# Substitutions at a Designed Interface: Self-Incompatibility Protein S1-like

The target is the self-incompatibility protein S1-like from *Cornus florida*; the sequence shown may be one domain of it.

Target sequence: MNELLLVESIVIARVQVLMINDIPDLTPVTFHCQSQGRDLGVRNVPTNGPVEWYMDIYNTKNEAAYCDLRYRDLHGSLDIYETKRDYRTGRCRNNQCLWSVRKDGLYLYNKKADIYEFQFGWEVNQ

Starting binder, an 88-residue minibinder: MSPEDIAAIARLIREGLNHLVEPADTLDEQIFSTEVALIQMRKLKRVLEEALREQPNEDLREQLEEVEREIERLQRRLERLIAEEERQ

A model of the two together, with the target as the first chain:
């Protein structure tokens, strides 16, 4: 007889992830993101353009989303979202994670303070 | 970059911003998506206005008209959503 307790996976939150190309020139930023194991595809996003998706957060999992970004000779690879870092600490307030992609790096919106906070600097492709 | 290229890029941006607001479910999601779309649409308007000042172009004018309509629509939407939030 199988004596394993079945833990029912329950969605405990829906997280809105939004990334905006805020670099003020017309050169696009390439976004290649994977969210909860799903490849979201390659997006070449012009200035002011968005990349957006939603994540269902479960009581039984540590969810993550990862992005590779490229702009000219610069690149960035980072976890855009992770349950332990972002959900449990409240870093993406109201389950809304707004990223601003800028010429000097990536910023995360702090809604309580109404400011963007620097998170990641670009790396030069050598 | 030609005026036609700028107009084509503007169309893609406008369509992306409109798509941003459509999947939102909760009132908080709808307000947030609308606020971001409105901010970015106003930036796009400024880009199109500058391009038109440099070179009059029918494709740019068409995109500017579309962006202006979308700003008005998004502003009215935001006002309705905030009013709904205040009633809760």
């Amino acid at each position: 007889m199988n004596e394993l307790l079945l833990v029912e996976s329950i969605v405990i939150a829906r997280v809105q992830v939004l990334m905006i190309n805020d670099i003020p020139d017309l050169t696009p930023v390439t976004f290649h993101c994977q969210s909860q194991g799903r490849d979201l595809g390659v997006r070449n996003v012009p200035t002011n353009g968005p990349v957006e998706w939603y994540m269902d957060i479960y009581n039984t999992k540590n969810e993550a989303a990862y992005c590779d970004l490229r702009y000219r000779d610069l690149h960035g690879s980072l976890d855009i979202y992770e349950t332990k870092r972002d959900y449990r600490t409240g870093r993406c307030r109201n389950n809304q994670c707004l990223w601003s992609v800028r010429k000097d790096g990536l910023y995360l919106y702090n809604k309580k303070a109404d400011i963007y906070e620097f998170q990641f600097g670009w790396e030069v492709n050598q | 970059m030609s005026p036609e290229d700028i107009a084509a890029i503007a169309r893609l941006i406008r369509e992306g911003l409109n798509h941003l607001v459509e999947p939102a479910d909760t009132l908080d999601e709808q307000i947030f998506s609308t606020e971001v779309a409105l901010i970015q649409m106003r930036k796009l308007k400024r880009v199109l206005e500058e391009a038109l000042r440099e070179q009059p172009n029918e494709d740019l004018r068409e995109q500017l008209e579309e962006v202006e309509r979308e700003i008005e629509r998004l502003q009215r939407r935001l006002e309705r959503l905030i009013a709904e939030e205040e009633r809760q």

Every structure and every binding outcome described here comes from a computer model, not from a laboratory measurement.

## 1. E29Y/F32N

The starting design is the first running best. This variant changes two neighbouring positions on the binder's helix 2. Glu29 forms a salt bridge with the target's Arg14 and also touches its Tyr54. Phe32 lies against the target's Gln16, Gln96 and Leu98.

Set against the running best, E29Y/F32N is predicted to underperform it by a wide margin, so the starting design stays. The model does not settle on a dependable placement for either new side chain, so no new contacts can be read. The pair removes both a negative charge facing Arg14 and a large hydrophobic ring, and either loss could plausibly hurt. This variant alone cannot separate them.

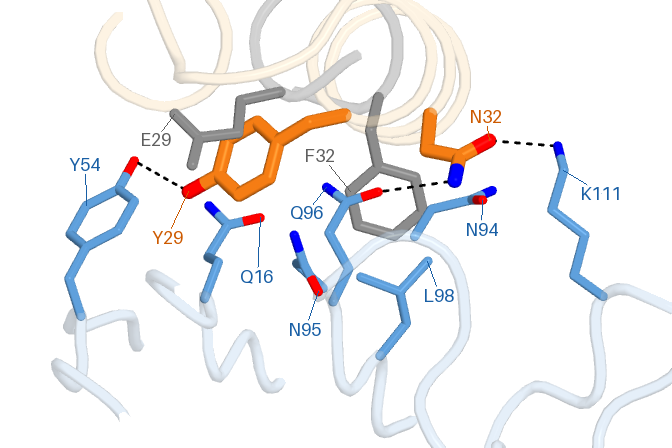
E29Y/F32N in close-up, with the old side chains gray, the new ones orange and target residues including Gln16, Tyr54, Gln96 and Leu98 blue. Here and below, any dashes link polar atoms that lie close in one sampled model; only those that persist from model to model count as bonds in the text.

## 2. I13V

Ile13 sits on the binder's helix 1, where it rests on the target's Pro46 and Asn48. The substitution to valine keeps the side chain hydrophobic but makes it slightly smaller.

As a result of I13V, predicted affinity increases sharply, and the variant becomes the running best. Val13 keeps its contact with Pro46 and Asn48 and adds the target's Gly49. A likely reason is that the smaller side chain fits this surface better while remaining hydrophobic.

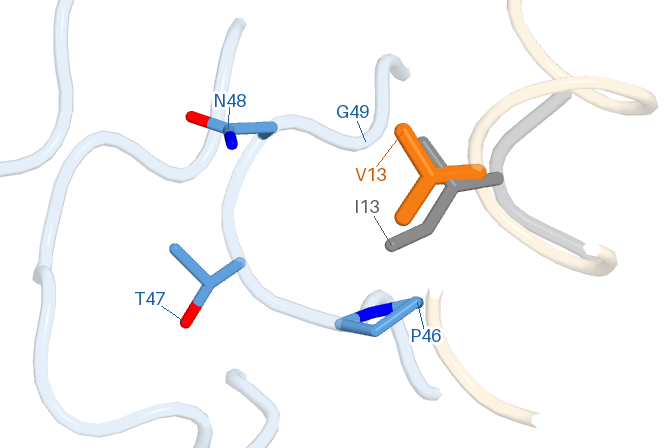
I13V beside the target's Pro46, Thr47, Asn48 and Gly49.

## 3. F32N

This variant returns to Phe32 on helix 2, now changing it alone. In the running best, the ring still covers the target's Gln16, Gln96 and Leu98. Asparagine is smaller and polar, and it can form hydrogen bonds.

For F32N, predicted binding to the target is far lower, and the running best is unchanged. Asn32 does find partners, with hydrogen bonds to the target's Gln96 and Lys111. Elsewhere, however, the binder's Pro23 loses its contacts with Arg14 and Tyr54, and Asp28 loses its backbone hydrogen bond to Gln96. The new polar contacts probably do not repay the loss of a large hydrophobic side chain.

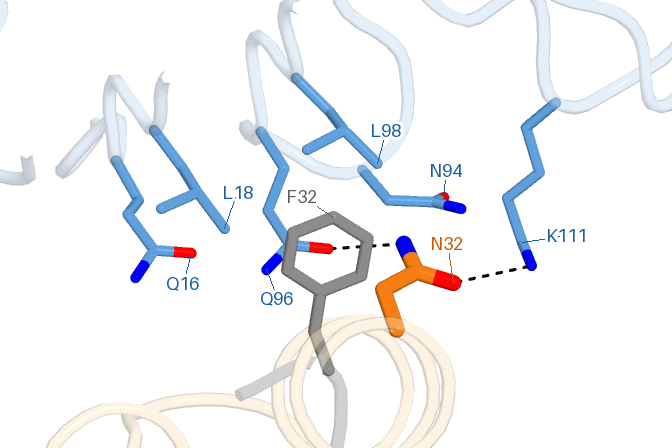
F32N near the target's Gln16, Gln96, Leu98 and Lys111.

## 4. L20R/P23Q

Both substitutions fall on helix 1. Leu20 touches the target's Leu18 and Glu52. Pro23 makes a backbone hydrogen bond to Arg14 and lies against Tyr54. The variant puts a long, positively charged side chain at the first position and a polar one at the second.

The modelled interaction between the target and the L20R/P23Q variant suffers badly, and the running best carries on without either substitution. Neither new side chain has a trustworthy position. Arginine could in principle pair with Glu52, but placing a charge beside Leu18 is probably costly. How much each substitution contributes remains open.

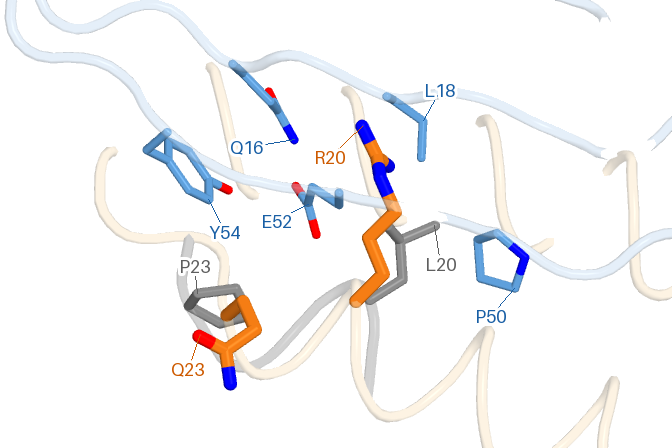
L20R/P23Q laid onto the earlier design's pose, with the target's Leu18, Glu52 and Tyr54 among the residues drawn.

## 5. K43N

Lys43, on helix 2, forms a salt bridge with Asp22 in a target loop. Asparagine is shorter and uncharged, though still polar.

With K43N tried, binding to the target drops steeply, per model, and the running best stands. Asn43 only grazes the target's Asn48. Nearby, the binder's Gln40 picks up a hydrogen bond to Asp22, and Phe32 reaches Leu18. Those gains apparently do not make up for the missing positive charge opposite Asp22.

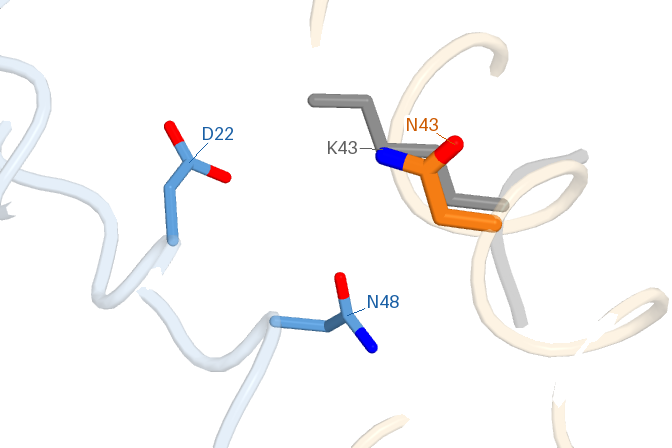
K43N beside the target's Asp22 and Asn48.

## 6. M1P

Met1 belongs to the loop at the start of the binder and rests on the target's Leu26. Proline is more compact and more rigid, but it is also nonpolar.

M1P is worth a look, because it doesn't move predicted binding to the target: the variant ranks about level with the running best, which is kept. Pro1 still touches Leu26. One nonpolar residue replaces another here, which may be why so little changes.

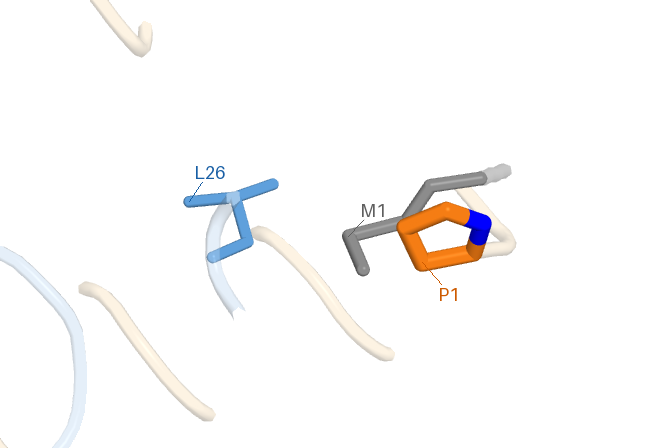
M1P next to the target's Leu26.

## 7. K43L

Lys43 is changed again, this time to leucine. The salt bridge with the target's Asp22 is at stake as before, but the replacement is now hydrophobic rather than polar.

Set against the running best, the K43L variant is predicted to fall far short, and it is not carried forward. The model offers no reliable position for Leu43. Asparagine and leucine differ greatly in character, yet both lack lysine's positive charge, and both are predicted to be much worse. That makes the charge the simplest explanation.

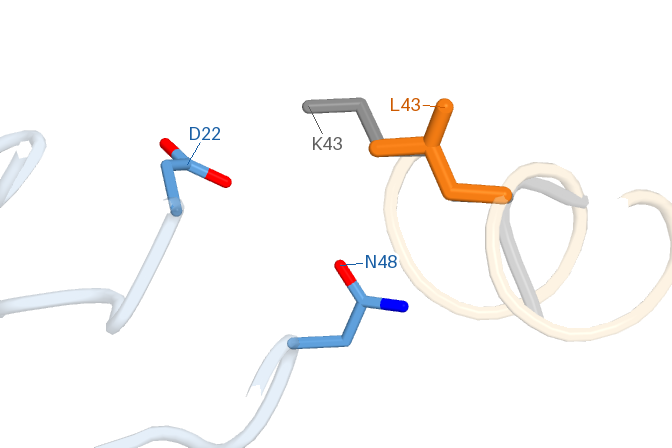
K43L laid onto the earlier design's pose, with the target's Asp22 and Asn48.

## 8. L27E

Leu27 is on helix 2 but has no lasting contact with the target. The substitution exchanges a hydrophobic side chain for a negatively charged one.

As a result of L27E, affinity holds at about the same predicted level, and the running best stays in place. Glu27 makes no steady target contact either. The one recorded gain lies elsewhere, where the binder's Gln40 forms a hydrogen bond to the target's Asn48. Even a large change in chemistry may matter little at a position that does not meet the target.

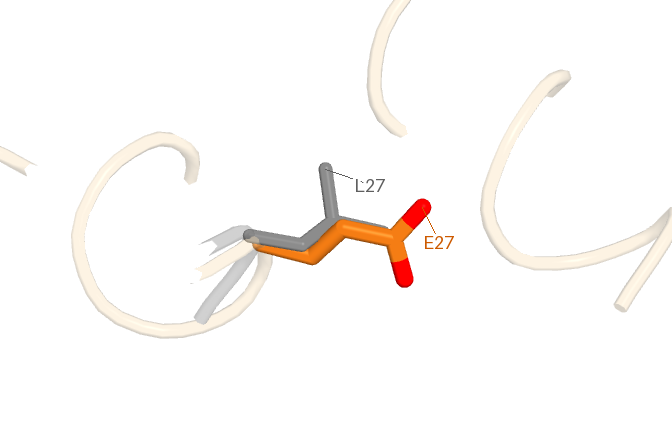
L27E on the binder's helix 2, with no target residue close enough to be drawn.

## 9. E29Y/F32Y

The two neighbours on helix 2 change together once more. Glu29 still pairs with the target's Arg14 and touches Tyr54, while Phe32 covers Gln16, Gln96 and Leu98. This time position 32 keeps an aromatic ring and gains only a hydroxyl group.

For E29Y/F32Y, predicted binding to the target is far lower, so both original residues remain. Neither tyrosine is placed with confidence. The loss of Glu29's charge opposite Arg14 may contribute, as may the added polar group at position 32. E29Y is never tried alone, so its own effect stays unknown.

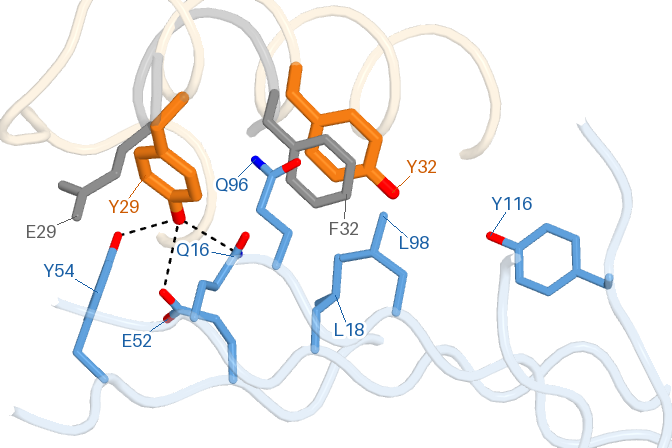
E29Y/F32Y with the target's Gln16, Tyr54, Gln96 and Leu98 among the residues drawn.

## 10. L20Q

Leu20 on helix 1, which touches the target's Leu18 and Glu52, is now changed on its own. Glutamine is of broadly similar size but is polar.

The modelled interaction between the target and the L20Q variant suffers badly, and the running best keeps Leu20. The new side chain has no dependable position. The probable cause is the loss of a hydrophobic partner for Leu18. The result also shows that a polar substitution here is enough for a large predicted loss, without any change at position 23.

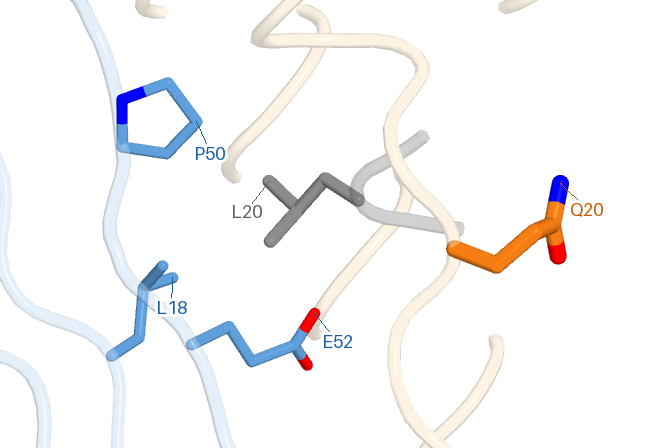
L20Q laid onto the earlier design's pose, near the target's Leu18, Pro50 and Glu52.

## 11. Q55E

Gln55 sits in a binder loop and has no steady contact with the target. Glutamate is nearly the same size but carries a negative charge.

With Q55E tried, binding to the target holds steady, per model, and the running best is retained. Glu55 also stays clear of the target. With no contact before or after, a small effect is what one would expect.

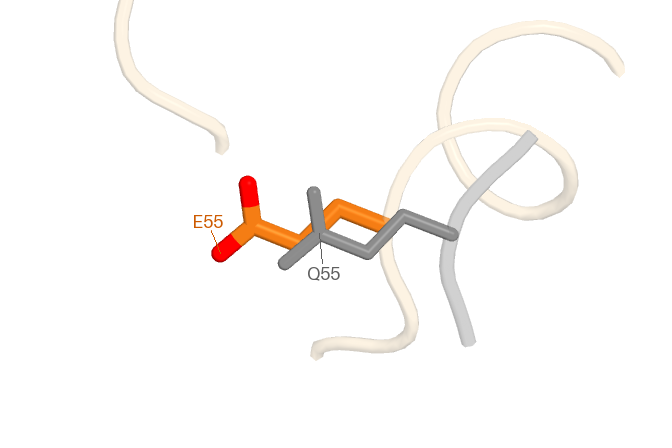
Q55E in its binder loop, with no target residue close enough to be drawn.

## 12. I9N

Ile9, on helix 1, has only slight contact with the target's Leu26 and Pro46. Asparagine is smaller and polar, so the substitution gives up hydrophobic character at the interface.

I9N is worth a look, because it improves predicted binding to the target, and the variant becomes the running best. Asn9 now rests more firmly on Leu26. That contact alone does not clearly explain the gain, since leucine offers a polar side chain no obvious partner.

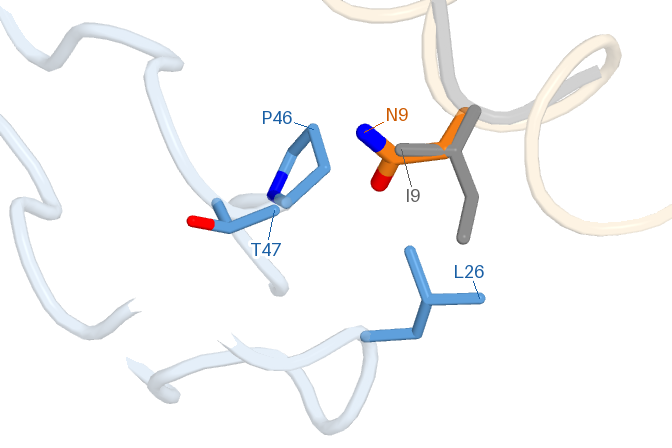
I9N near the target's Leu26, Pro46 and Thr47.

## 13. I6F/V36F

This variant enlarges one residue on each helix. Ile6, on helix 1, lightly touches the target's Leu26. Val36, on helix 2, lies against Leu18. Both become phenylalanine, which is still hydrophobic but much bulkier.

Set against the running best, I6F/V36F is predicted to be far weaker, and neither substitution is carried forward. The model cannot place either ring with confidence. Excess bulk is a reasonable suspect, though the pair does not show which position is responsible.

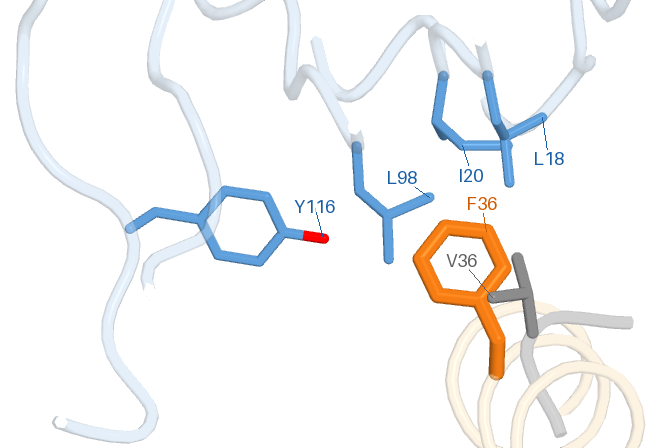
The V36F half of I6F/V36F, with the target's Leu18, Ile20, Leu98 and Tyr116.

## 14. G16D/P23N

Both positions are on helix 1. Gly16 has only slight contact with the target's Pro50. Pro23 makes a backbone hydrogen bond to Arg14 and lies against Tyr54. Aspartate adds a negative charge, and asparagine adds a polar side chain.

As a result of G16D/P23N, predicted affinity increases, and the variant becomes the running best. Asp16 forms a salt bridge with the target's Arg43 and touches Pro50. Asn23 keeps the backbone hydrogen bond to Arg14 and gains a hydrogen bond to Glu52, while losing Tyr54. The binder's Ile6 also settles on Leu26, and Asn9 shifts from Leu26 to Pro46. The added polar contacts may account for the gain, but the two substitutions are not separated.

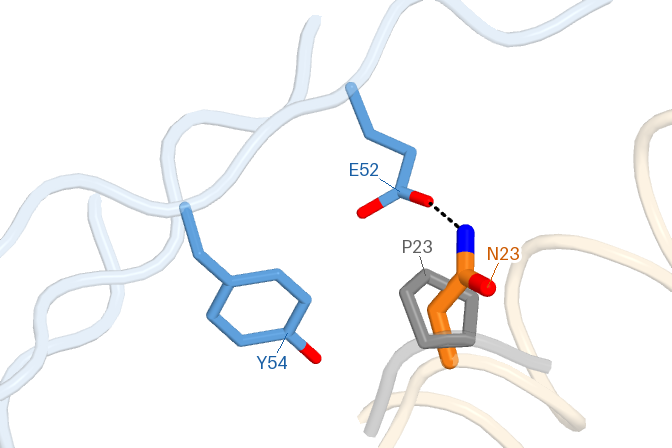
The P23N half of G16D/P23N, beside the target's Glu52 and Tyr54.

## 15. D25Q

Asp25 is in the loop between the binder's helices, with slight contact to the target's Arg14. Glutamine is longer and uncharged.

For D25Q, predicted binding to the target is steady, and the running best does not change. Gln25 touches Arg14 more fully than aspartate did. Giving up the charge while gaining contact may roughly balance out.

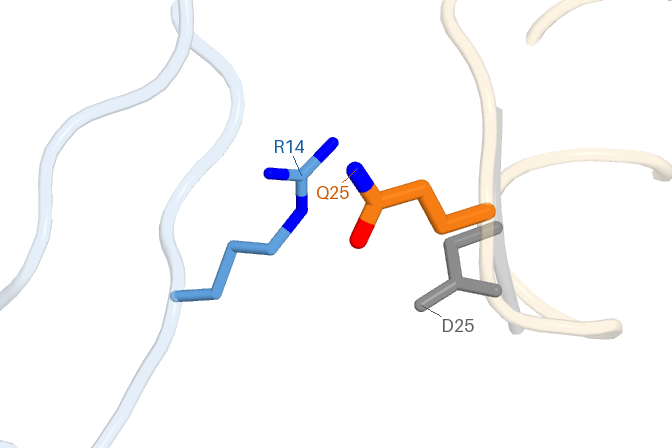
D25Q next to the target's Arg14.

## 16. V13S/D16F

Two residues on helix 1 that arrived in earlier rounds are changed again. Val13 touches the target's Pro46, Asn48 and Gly49. Asp16 forms the salt bridge with Arg43 and touches Pro50. Serine is small and polar, while phenylalanine is large and hydrophobic.

The modelled interaction between the target and the V13S/D16F variant is essentially unaffected, and the running best keeps Val13 and Asp16. Ser13 retains only Asn48. Phe16 gives up the salt bridge but covers Val45, Pro46 and Pro50. Asn9 gains a hydrogen bond to the backbone of the target's Thr47, while Asn23 loses its bond to Arg14. These gains and losses may offset one another.

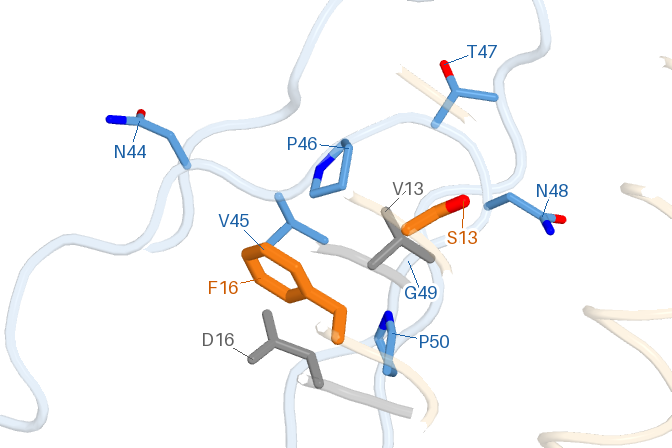
V13S/D16F with the target's Val45, Pro46, Asn48, Gly49 and Pro50 among the residues drawn.

## 17. D25E

Asp25 in the connecting loop becomes glutamate, which keeps the negative charge and extends the side chain. The original residue has only slight contact with the target's Arg14.

With D25E tried, binding to the target holds steady, per model, and the running best is kept. Glu25 does form a salt bridge with Arg14. The binder's Glu29 already pairs with that arginine, so a second negative partner may add little.

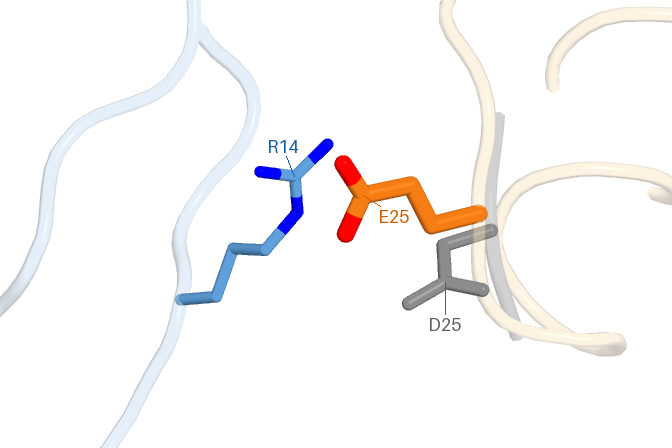
D25E reaching toward the target's Arg14.

## 18. H19L

His19, on helix 1, has slight contact with the target's Glu52. Leucine replaces its polar ring with a hydrophobic side chain.

H19L is worth a look, because it doesn't move predicted binding to the target, and the running best stays. Leu19 has no steady target contact. The original contact was slight, so there was probably little to lose.

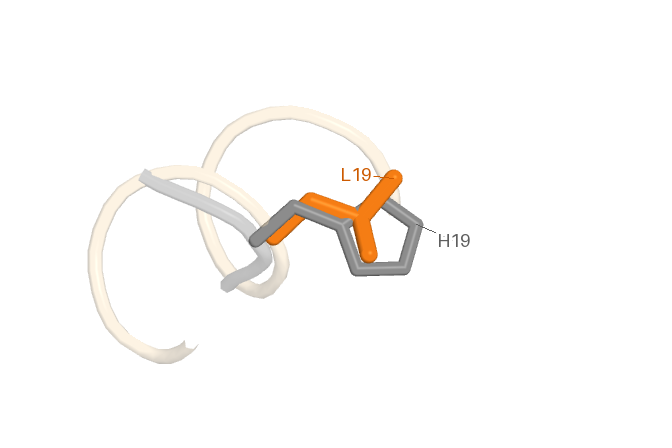
H19L on the binder's helix 1, with no target residue close enough to be drawn.

## The design that comes out ahead

The overall best is the G16D/P23N variant, which also carries I13V and I9N. It is predicted to bind far better than the starting design.

Final sequence: MSPEDIAANARLVREDLNHLVENADTLDEQIFSTEVALIQMRKLKRVLEEALREQPNEDLREQLEEVEREIERLQRRLERLIAEEERQ

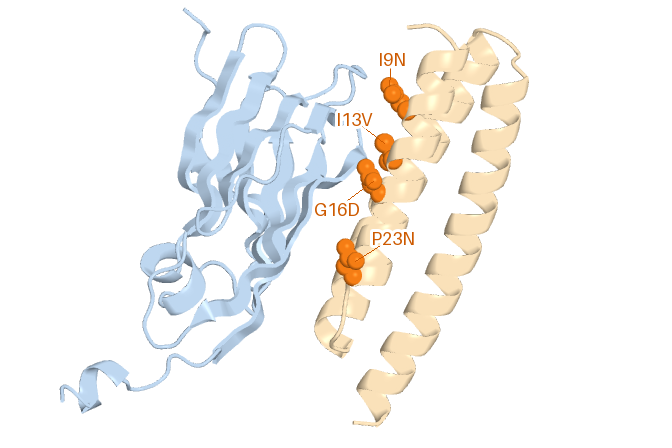
The whole final complex, with the target pale blue, the binder pale orange and the side chains that differ from the start shown as orange spheres.

## What this target wants from a binder

The predictions favor a hydrophobic centre bordered by well-matched charges. On helix 2, position 32 calls for phenylalanine against the target's Gln96 and Leu98, since asparagine alone is predicted to be much worse. Tyrosine there was tried only alongside E29Y, so its own effect is uncertain. On helix 1, position 20 calls for leucine against Leu18; glutamine alone brings a large predicted loss.

Position 43 needs a positive charge facing the target's Asp22, because neither a polar nor a hydrophobic replacement holds up. Glu29 pairs with Arg14 and is best kept, though no variant tests it alone. Extra contact with Arg14 from position 25 brings no predicted gain.

Near the target's Pro46, valine at position 13 is predicted to be much better than isoleucine, and asparagine at position 9 better than isoleucine. Asp16 and Asn23 arrive together, so their credit is shared. Position 16 may accept either a charge facing Arg43 or a large ring over the prolines, although that ring was tested only with V13S.

The predictions advise against polar replacements at positions 20 and 32, loss of charge at 43, and phenylalanine at 6 and 36 together. Positions 1, 19, 27 and 55 tolerate the substitutions tried, which makes them poor places to look for affinity but possible places to adjust other properties.